# Nanobody mutations against a plasmid stabilization protein

The target is a plasmid stabilization protein from Alphaproteobacteria.

Target sequence: MNRIVRSALFKRQLLDITASYRERAGTAIALKFVDQIESSIGFIAATPLACAIYTQLEGKDFRKWGLKDFPVSVFFRLDESGTIILEALYAHRMDIGQRLPKDIE

Starting nanobody, numbered sequentially along the chain: QVQLVETGGGLVQPGGSLKLSCAASGSIDIILDMGWYRQAPGKQRELVATMLGSSSETSEDSVKGRFTISRDNAKNTVYLQMNSLKPEDTAVYYCNADVLNGGLKEYWGQGTQVTVSS

Modelled complex:
Amino acid sequence: MNRIVRSALFKRQLLDITASYRERAGTAIALKFVDQIESSIGFIAATPLACAIYTQLEGKDFRKWGLKDFPVSVFFRLDESGTIILEALYAHRMDIGQRLPKDIE
Amino acid sequence: QVQLVETGGGLVQPGGSLKLSCAASGSIDIILDMGWYRQAPGKQRELVATMLGSSSETSEDSVKGRFTISRDNAKNTVYLQMNSLKPEDTAVYYCNADVLNGGLKEYWGQGTQVTVSS
């Protein structure tokens, strides 16, 4: 089983987006969002190379997996040891092309 | 107003086992990540394991296969089963949780000492 590591940025974004859904749509929707994050992490862990490459930064492939029912995507990379690094979590309305390179510098 | 209370630490011989428990109480809407860190003397605090739902994260290859995290969401409790304990596992073990309660806050327990010594 591939080891999963979640970056500080990913953890903070998870908290922020969950709080936004709780505020806007209530606890039940926020819990559904968290449940789909969990399911997405499971899919990524099982089949990381099936997730499309979103971009390359500094020679590294950053892969993307979108949630089923929420306009949010998980951004991750696979390191040399086979560890999956969950690097970021972005809502689709954000300018991800500009934000991802800056946020992971 | 959330409190994390750890139990289960203590002194154990090499090769022994301990099970840590951490219960969260207070005004809780959602618990996201819940898990364990440790800090050995003279070292920085390091991740042992956390859970987001049933998805676990483990930071150390040396604990992989020996330590198992589990979670009872109905009780707001996370467990750490520690098997085949070694002297290098000696540390203060801290419970950590990310809790939504009106706002986003990270909470830490006071820590429980685990000592592995013959």
């Amino acid at each position: 089983m591939n080891r999963i590591v979640r970056s500080a940025l990913f953890k903070r974004q998870l908290l922020d987006i969950t709080a936004s859904y709780r505020e806007r749509a209530g606890t039940a929707i926020a819990l559904k969002f968290v449940d789909q994050i969990e399911s997405s992490i499971g899919f990524i862990a099982a089949t990381p190379l099936a997730c499309a490459i979103y971009t390359q930064l500094e020679g590294k492939d950053f892969r993307k997996w979108g949630l089923k029912d929420f306009p949010v995507s998980v951004f991750f990379r696979l390191d040399e040891s086979g560890t999956i690094i969950l690097e970021a979590l972005y809502a689709h309305r954000m300018d991800i092309g500009q934000r991802l390179p800056k946020d992971i510098e | 107003q959330v409190q994390l209370v750890e139990t289960g630490g203590g002194l154990v011989q090499p090769g022994g086992s301990l099970k840590l428990s951490c219960a969260a109480s207070g005004s809780i809407d959602i618990i996201l990540d819940m898990g364990w860190y440790r800090q050995a003397p003279g070292k920085q605090r390091e991740l042992v394991a956390t859970m987001l739902g049933s998805s676990s994260e483990t930071s150390e290859d040396s604990v992989k296969g020996r330590f198992t995290i589990s979670r009872d969401n109905a009780k707001n409790t996370v467990y750490l089963q520690m098997n085949s304990l070694k002297p290098e596992d000696t540390a203060v073990y801290y419970c950590n949780a990310d809790v939504l309660n009106g706002g986003l806050k990270e909470y830490w327990g006071q820590g429980t000492q685990v000592t592995v010594s013959s």

All structures and binding outcomes here are computed predictions, not measurements.

## Design 1: G102R

With G102R in CDR3, predicted binding was unchanged, and the starting nanobody remained the baseline. Glycine had made no steady contact, and the arginine only grazed target R22, an unlikely partner for another positive side chain. Elsewhere, binder D61 came to rest against target R3, and binder N101 formed a backbone hydrogen bond with target R22, without a net benefit.

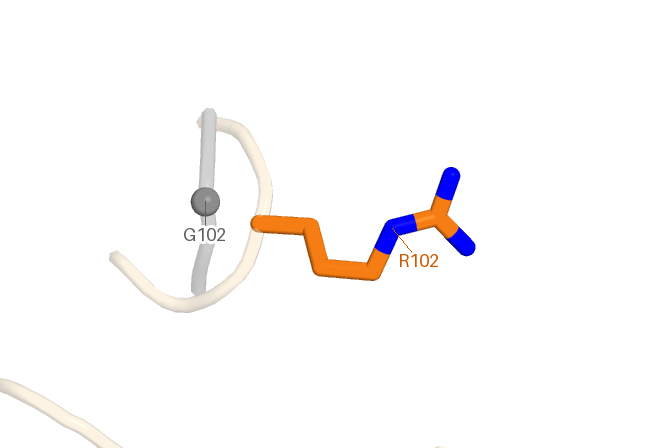
Close-up of G102R, with the old side chain gray and the new one orange; target residues, blue in these close-ups, are too distant to be drawn here. Each close-up shows one of several predicted models, with close polar atoms joined by dashes; the discussion ignores those that don't recur across predictions.

## Design 2: G53E

The modelled interface improved with the CDR2 mutation G53E, which became the baseline. Glycine had only brushed target E38, whereas glutamate lay against both V34 and E38 on the same target helix. Binder L52 also gained contact with E38, and binder E60 formed a salt bridge with target R3, although binder T50 lost its hydrogen bond to target R6.

The added packing and the distant salt bridge may have outweighed the cost of placing a negative charge near target D35.

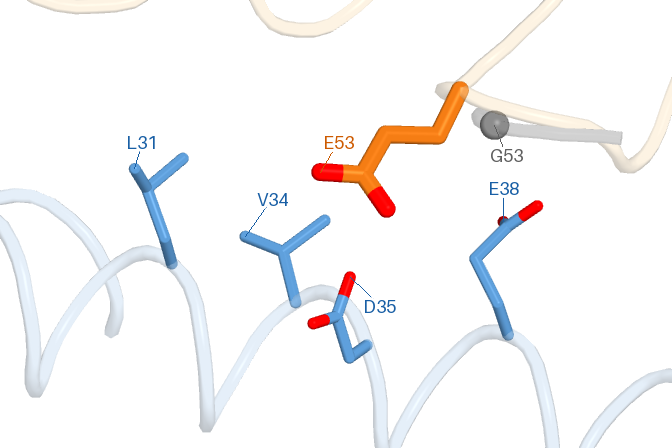
Close-up of G53E with target L31, V34, D35 and E38.

## Design 3: L104Y

L104Y, in CDR3, was predicted to diminish binding and was dropped. Tyrosine leaned on target L15 just as leucine had, but binder L100 lost contact with target R22. The larger, stiffer ring acquired no new partner and may have been harder to accommodate against the helix.

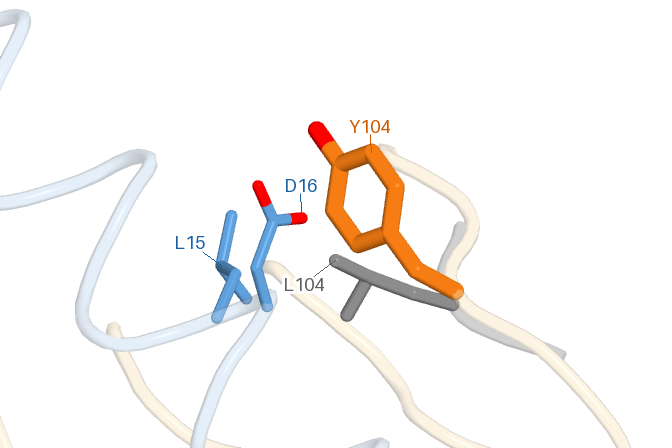
Close-up of L104Y with target L15 and D16.

## Design 4: T58Y

The CDR2 mutation T58Y scored level with the baseline and was not kept. Both threonine and tyrosine made a backbone hydrogen bond with target R3. A bond through the main chain can survive a change of side chain, which probably explains why the ring made so little difference.

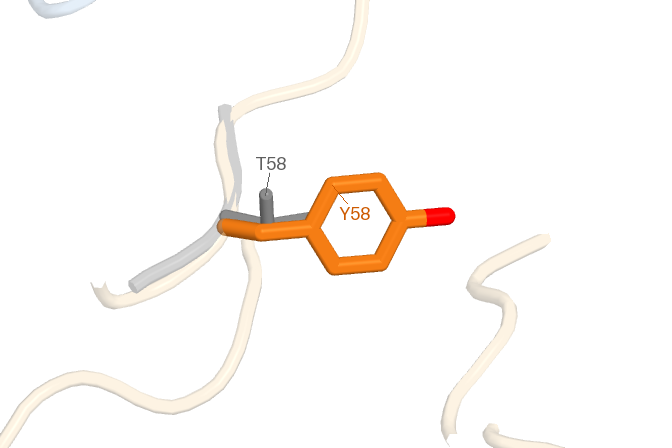
Close-up of T58Y, with no target residue near enough to be drawn.

## Design 5: L32M, S54L and S55N

When L32M in CDR1 was combined with S54L and S55N in CDR2, the modelled interface deteriorated sharply. No reliable binding pose emerged, and the baseline stood.

Binder L32 had rested on target L15 and T18, while both serines had hydrogen-bonded to target E38. Small hydroxyl side chains suit a carboxylate because they can donate hydrogen bonds while letting the backbone approach closely. Leucine has no such donor, and asparagine has a different reach. Disruption around E38 is therefore plausible, but the effect of the longer, more flexible methionine could not be separated from it.

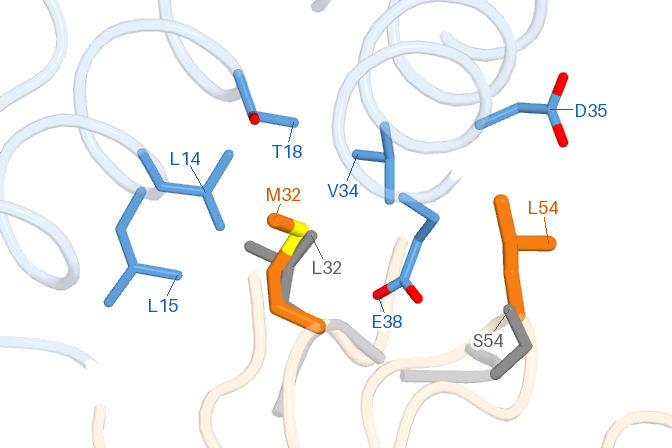
Close-up of L32M and S54L with target L14, L15, T18, V34, D35 and E38.

## Design 6: L104A

L104A was predicted to boost binding and joined G53E in the baseline. Despite its size, alanine still reached target L15. Binder E53 gained a backbone hydrogen bond with target E38, while contacts were lost between binder L52 and target V34 and between binder L100 and target R22.

That last contact had also disappeared with L104Y, so it cannot explain the opposite outcomes. Size offers a more consistent reading: alanine ranked above leucine, and leucine above tyrosine, suggesting that a small residue lets CDR3 settle more comfortably against the helix.

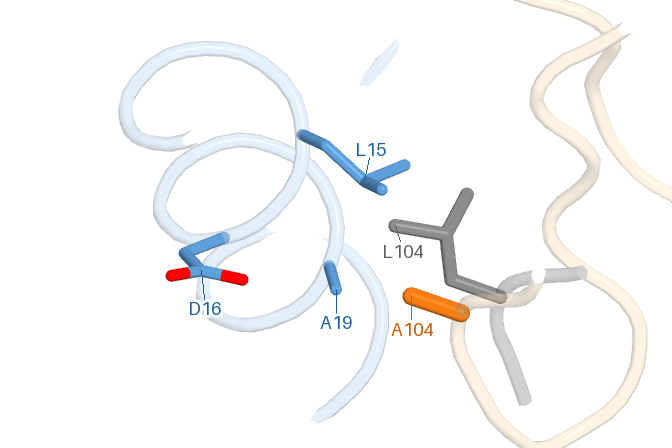
Close-up of L104A with target L15, D16 and A19.

## Design 7: V99I

Predicted binding stayed about the same with V99I in CDR3, so valine was retained. It had no steady target contact, and the extra carbon of isoleucine brought only a glancing touch with target L15. Binder E53 also lost its backbone hydrogen bond with target E38. Position 99 seemed too peripheral for a little more hydrophobic surface to help.

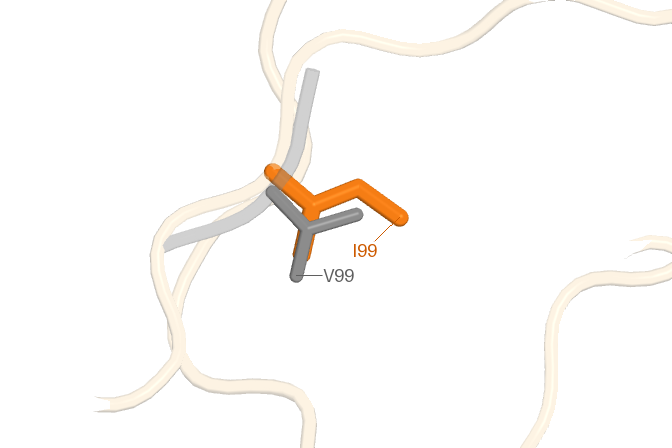
Close-up of V99I, with no target residue within drawing range.

## Design 8: I30V, S55D and E57Y

The combination of I30V in CDR1 with S55D and E57Y in CDR2 scored far below the baseline and was discarded. The complex could not be modelled with confidence.

Binder I30 had covered target T27 and L31, which a shorter valine might reach less well. S55D put a negative charge where serine had hydrogen-bonded to the acidic target E38. E57Y removed a glutamate that had lain against target V5, hydrogen-bonded to the backbone of R6 and formed salt bridges with R6 and K11. Both CDR2 mutations appear to work against the target's charge pattern, although none of the three was isolated.

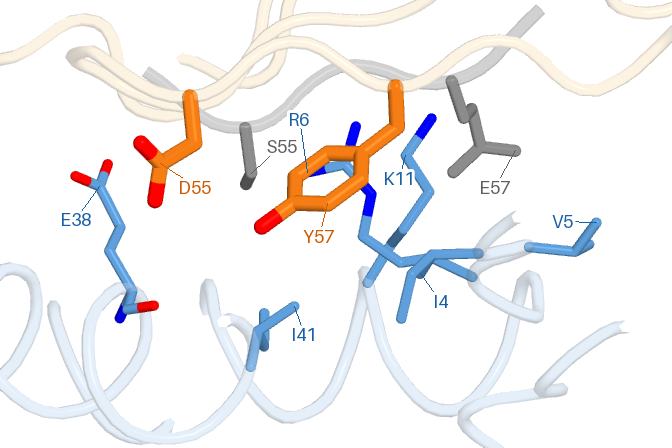
Close-up of E57Y and S55D with target I4, V5, R6, K11, E38 and I41.

## Design 9: D29S, S55A and E57D

Predicted binding was greatly reduced by D29S in CDR1 together with S55A and E57D in CDR2. This design gave no trustworthy pose and was set aside.

Binder D29 had formed a salt bridge with target R22 and had packed against and hydrogen-bonded to target T27. Serine cannot supply that charge, and alanine at 55 lacks the hydroxyl suited to target E38. E57D kept its charge but shortened the reach toward target R6 and K11. Any of these changes could have contributed.

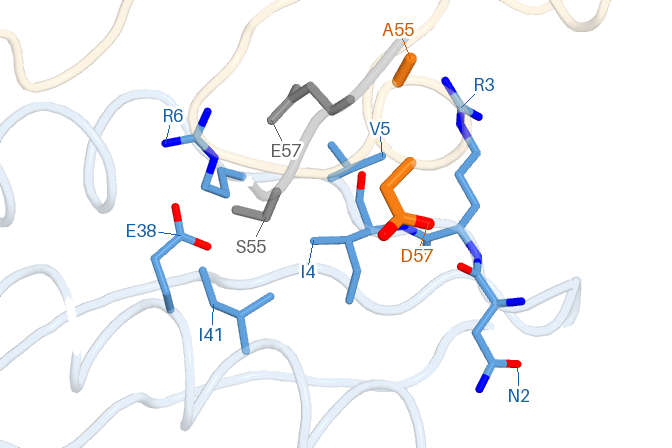
Close-up of E57D and S55A, with the variant laid onto the earlier design's pose, showing target residues including R3, V5, R6, E38 and I41.

## Design 10: D98I

The single CDR3 mutation D98I caused the modelled interface to deteriorate severely, leaving no dependable pose. Aspartate was retained.

Binder D98 had sat against target L15, so a hydrophobic replacement might seem a natural fit. However, the positively charged target K11 lies one helical turn away. Isoleucine may have removed a useful charge attraction, or its branched shape may have disturbed the loop. The L15 contact alone did not explain a loss this large.

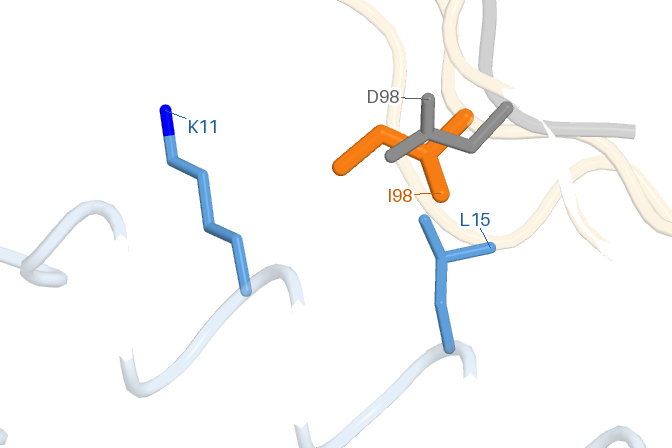
Close-up of D98I with target K11 and L15.

## Design 11: S55G

S55G scored below the baseline and was not carried forward. Serine had hydrogen-bonded to target E38 through both side chain and backbone, whereas glycine hardly reached it. Packing was also lost between binder D29 and target T27, binder L32 and target T18, and binder L52 and target E38.

In exchange, binder L32 met target L14, and binder N96 and D98 formed a hydrogen bond and a salt bridge, respectively, with target K11. These gains apparently did not offset the looser hold on E38, perhaps compounded by glycine's flexibility.

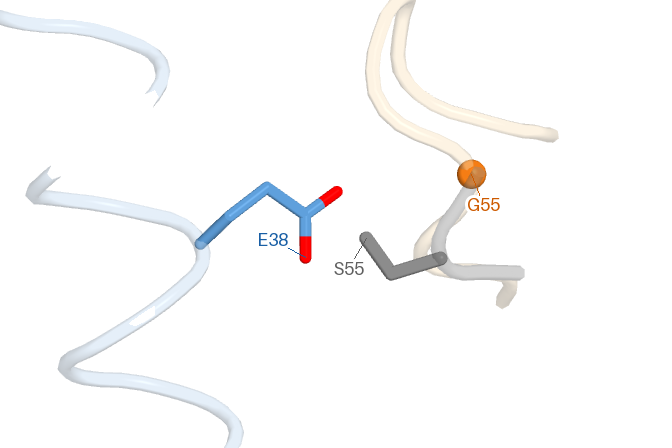
Close-up of S55G with target E38, the old binder laid onto the new pose.

## Design 12: E53G, S56T and L100I

The modelled interface improved when E53G and S56T in CDR2 were combined with L100I in CDR3, and all three entered the baseline.

Restoring glycine at 53 gave up the packing on target V34 and most contact with E38, but removed the negative charge near target D35. Binder S56 had skimmed target I4, and threonine made no steady contact in this model. At 100, isoleucine kept leucine's contacts with target L15, T18 and A19 and extended to R22. Binder L32 gained contact with target L14, while binder D29 stopped packing against target T27 and binder S54 and S55 each lost a hydrogen bond to target E38.

Relief of charge repulsion and a better fit along the helix are both plausible, but no single mutation can be credited.

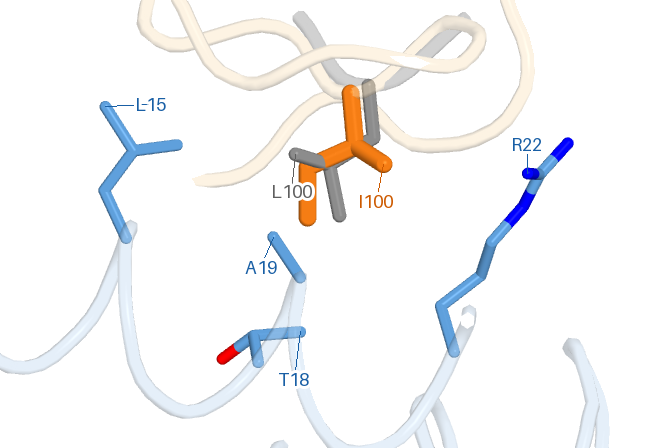
Close-up of L100I with target L15, T18, A19 and R22.

## Design 13: L32V

With L32V in CDR1, predicted binding was improved, and this design became the baseline. Leucine had touched target L14, L15, T18 and V34, while valine kept only L14 and T18. Binder S54 regained its hydrogen bond to target E38, and target K11 exchanged its salt bridge with binder E57 for one with binder D98.

A compact hydrophobic side chain may have let the surrounding polar groups align better, even though it touched less of the target itself.

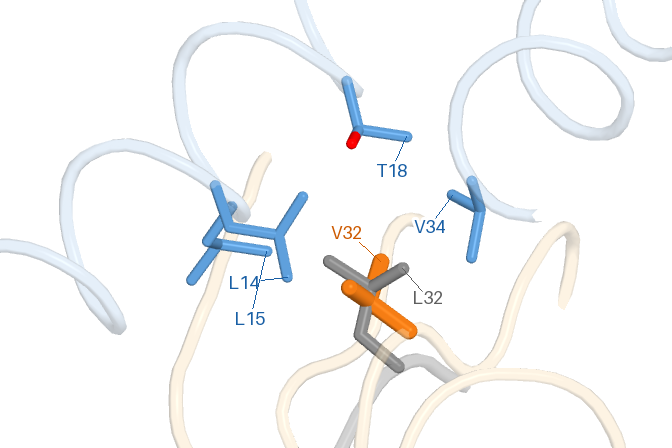
Close-up of L32V with target L14, L15, T18 and V34.

## Design 14: L52I, S55G and I100R

Together, L52I and S55G in CDR2 and I100R in CDR3 were predicted to diminish binding greatly, and the baseline was kept.

Isoleucine at 52 preserved contact with target L14 and added R6. Glycine at 55 retained only the backbone hydrogen bond to target E38. Arginine at 100 kept target A19, lost T18 and formed a salt bridge with E23, but also pressed against the like-charged R22. Binder V32 gained target L15, while binder D29 lost its hydrogen bond to target T27 and binder S54 its backbone bond to target E38.

Repulsion from R22 and weaker bonding around E38 may both have mattered. S55G had been unfavorable alone, though on an earlier baseline.

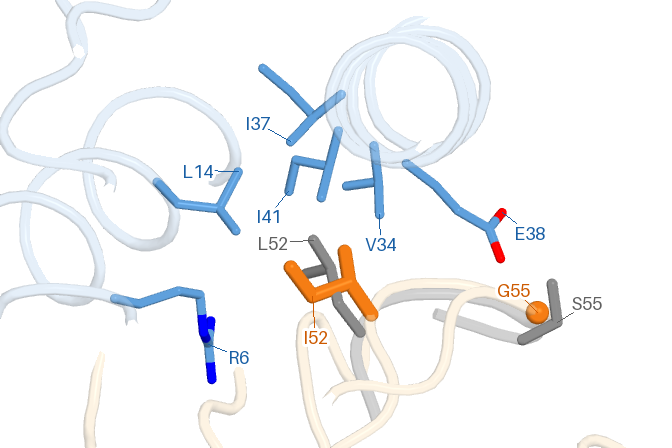
Close-up of L52I and S55G with target R6, L14, V34, I37, E38 and I41.

## Design 15: S55A

S55A on its own left predicted binding essentially unchanged and was not adopted. The hydrogen bonds from serine to target E38 disappeared, but alanine lay against target I41, and binder L52 gained contact with target I37.

Hydrophobic packing seems to have compensated for the polar loss. The hydroxyl was thus dispensable on this baseline, which cautions against blaming S55A for the result of design 9.

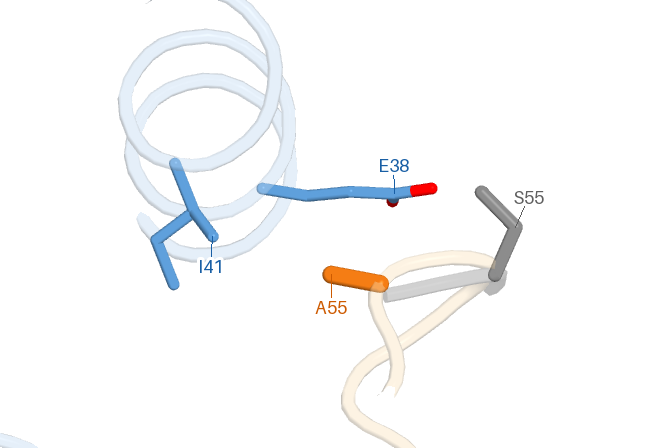
Close-up of S55A with target E38 and I41, the old binder laid onto the new pose.

## Design 16: T58Y

On the current baseline, T58Y scored about level and was left out. Threonine had only a marginal contact with target I4. Tyrosine made a backbone hydrogen bond with target R3, while binder I30 lost contact with target R22. As in design 4, the ring found nothing to pack against.

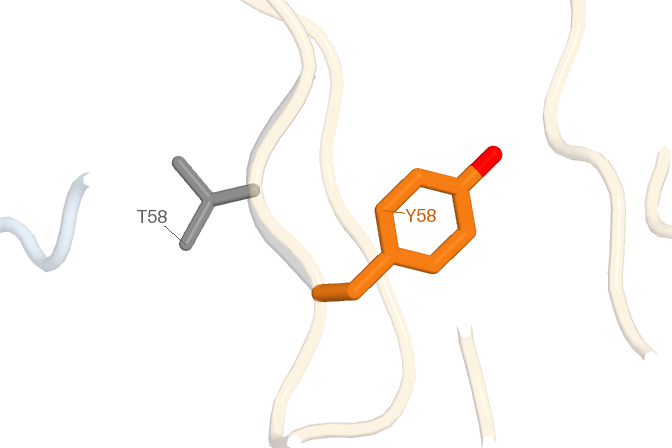
Close-up of T58Y, the old binder laid onto the new pose, with no target residue close enough to be drawn.

## Design 17: S59E

The modelled interface held steady with S59E in CDR2, so serine stayed. A faint contact with target R3 became a backbone hydrogen bond, but the glutamate formed no salt bridge. An opposite charge nearby apparently offers little unless the side chains actually pair.

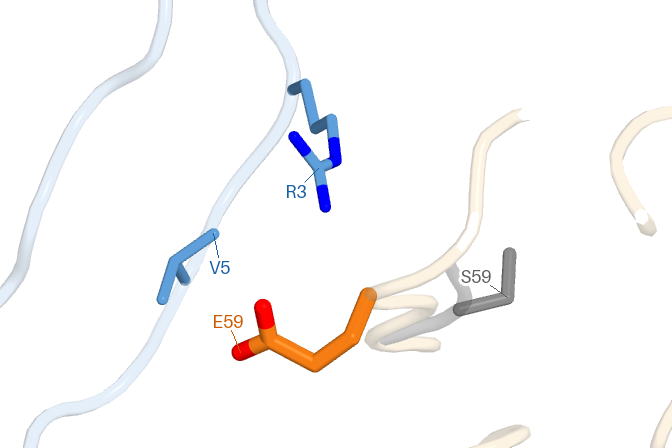
Close-up of S59E with target R3 and V5, the old binder laid onto the new pose.

## Design 18: D29S, T56S and D98W

The design combining D29S, T56S and D98W, one mutation in each CDR, scored far below the baseline and was discarded.

Serine at 29 hydrogen-bonded to target R22 and T27 but lost aspartate's salt bridge and packing with R22. Binder T56, which in this baseline packed against and hydrogen-bonded to target E38, gave way to a serine that only skirted E38 and I41. Tryptophan at 98 still lay against target K11 and L15 but could not keep the K11 salt bridge. Binder V32 gained target L15, and binder S54 lost a hydrogen bond to target E38.

Polar anchors weakened in every loop, so the cause cannot be assigned, although the result agrees with D98I in suggesting a need for aspartate at 98.

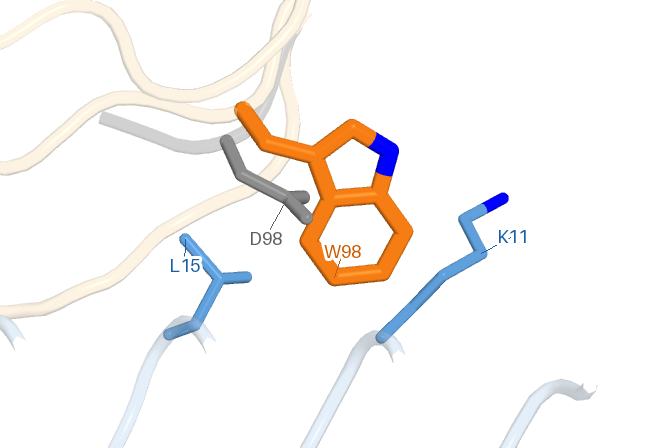
Close-up of D98W with target K11 and L15.

## The final nanobody

The best overall was design 13, carrying L32V, S56T, L100I and L104A, with position 53 back at glycine. Its interface was modelled with confidence, and predicted binding was greatly improved over the start.

Final sequence: QVQLVETGGGLVQPGGSLKLSCAASGSIDIIVDMGWYRQAPGKQRELVATMLGSSTETSEDSVKGRFTISRDNAKNTVYLQMNSLKPEDTAVYYCNADVINGGAKEYWGQGTQVTVSS

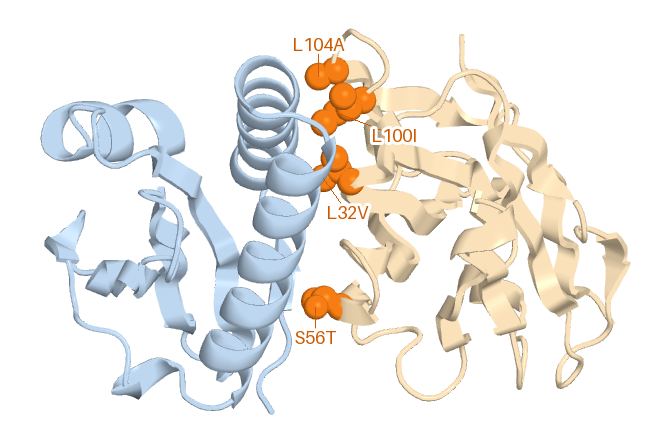
The whole final complex, with the target pale blue, the binder pale orange and the side chains that differ from the start shown as orange spheres.

## What this target wants from a binder

The predictions favor compact hydrophobic side chains along the target helix bearing L14, L15, T18 and A19. Binder V32 and A104 each improved on leucine as single mutations. Binder I100, L52 and I30 complete the packing, with I30 reaching target T27 and L31.

Around this patch, the models favor acidic partners for the target's basic residues. Binder D29 pairs with R22, D33 with R6, E60 and D61 with R3, and D98 and E106 with K11. Binder T50 and N96 add hydrogen bonds to R6 and K11, respectively. Of these positions, only D98 was changed alone, and its replacement was very costly.

For target E38, the predictions favor small hydrogen-bond donors at binder positions 54 to 56, although alanine was tolerated at 55. Binder positions 58, 59, 99 and 102 were indifferent to the mutations tried.

The predictions argue against bulk at binder position 104, glycine at 55 and a hydrophobic replacement for D98. More tentatively, since the evidence comes from combined mutations, they discourage altering binder D29 or E57, placing an acid at 55 beside target E38, or placing arginine at 100 beside target R22.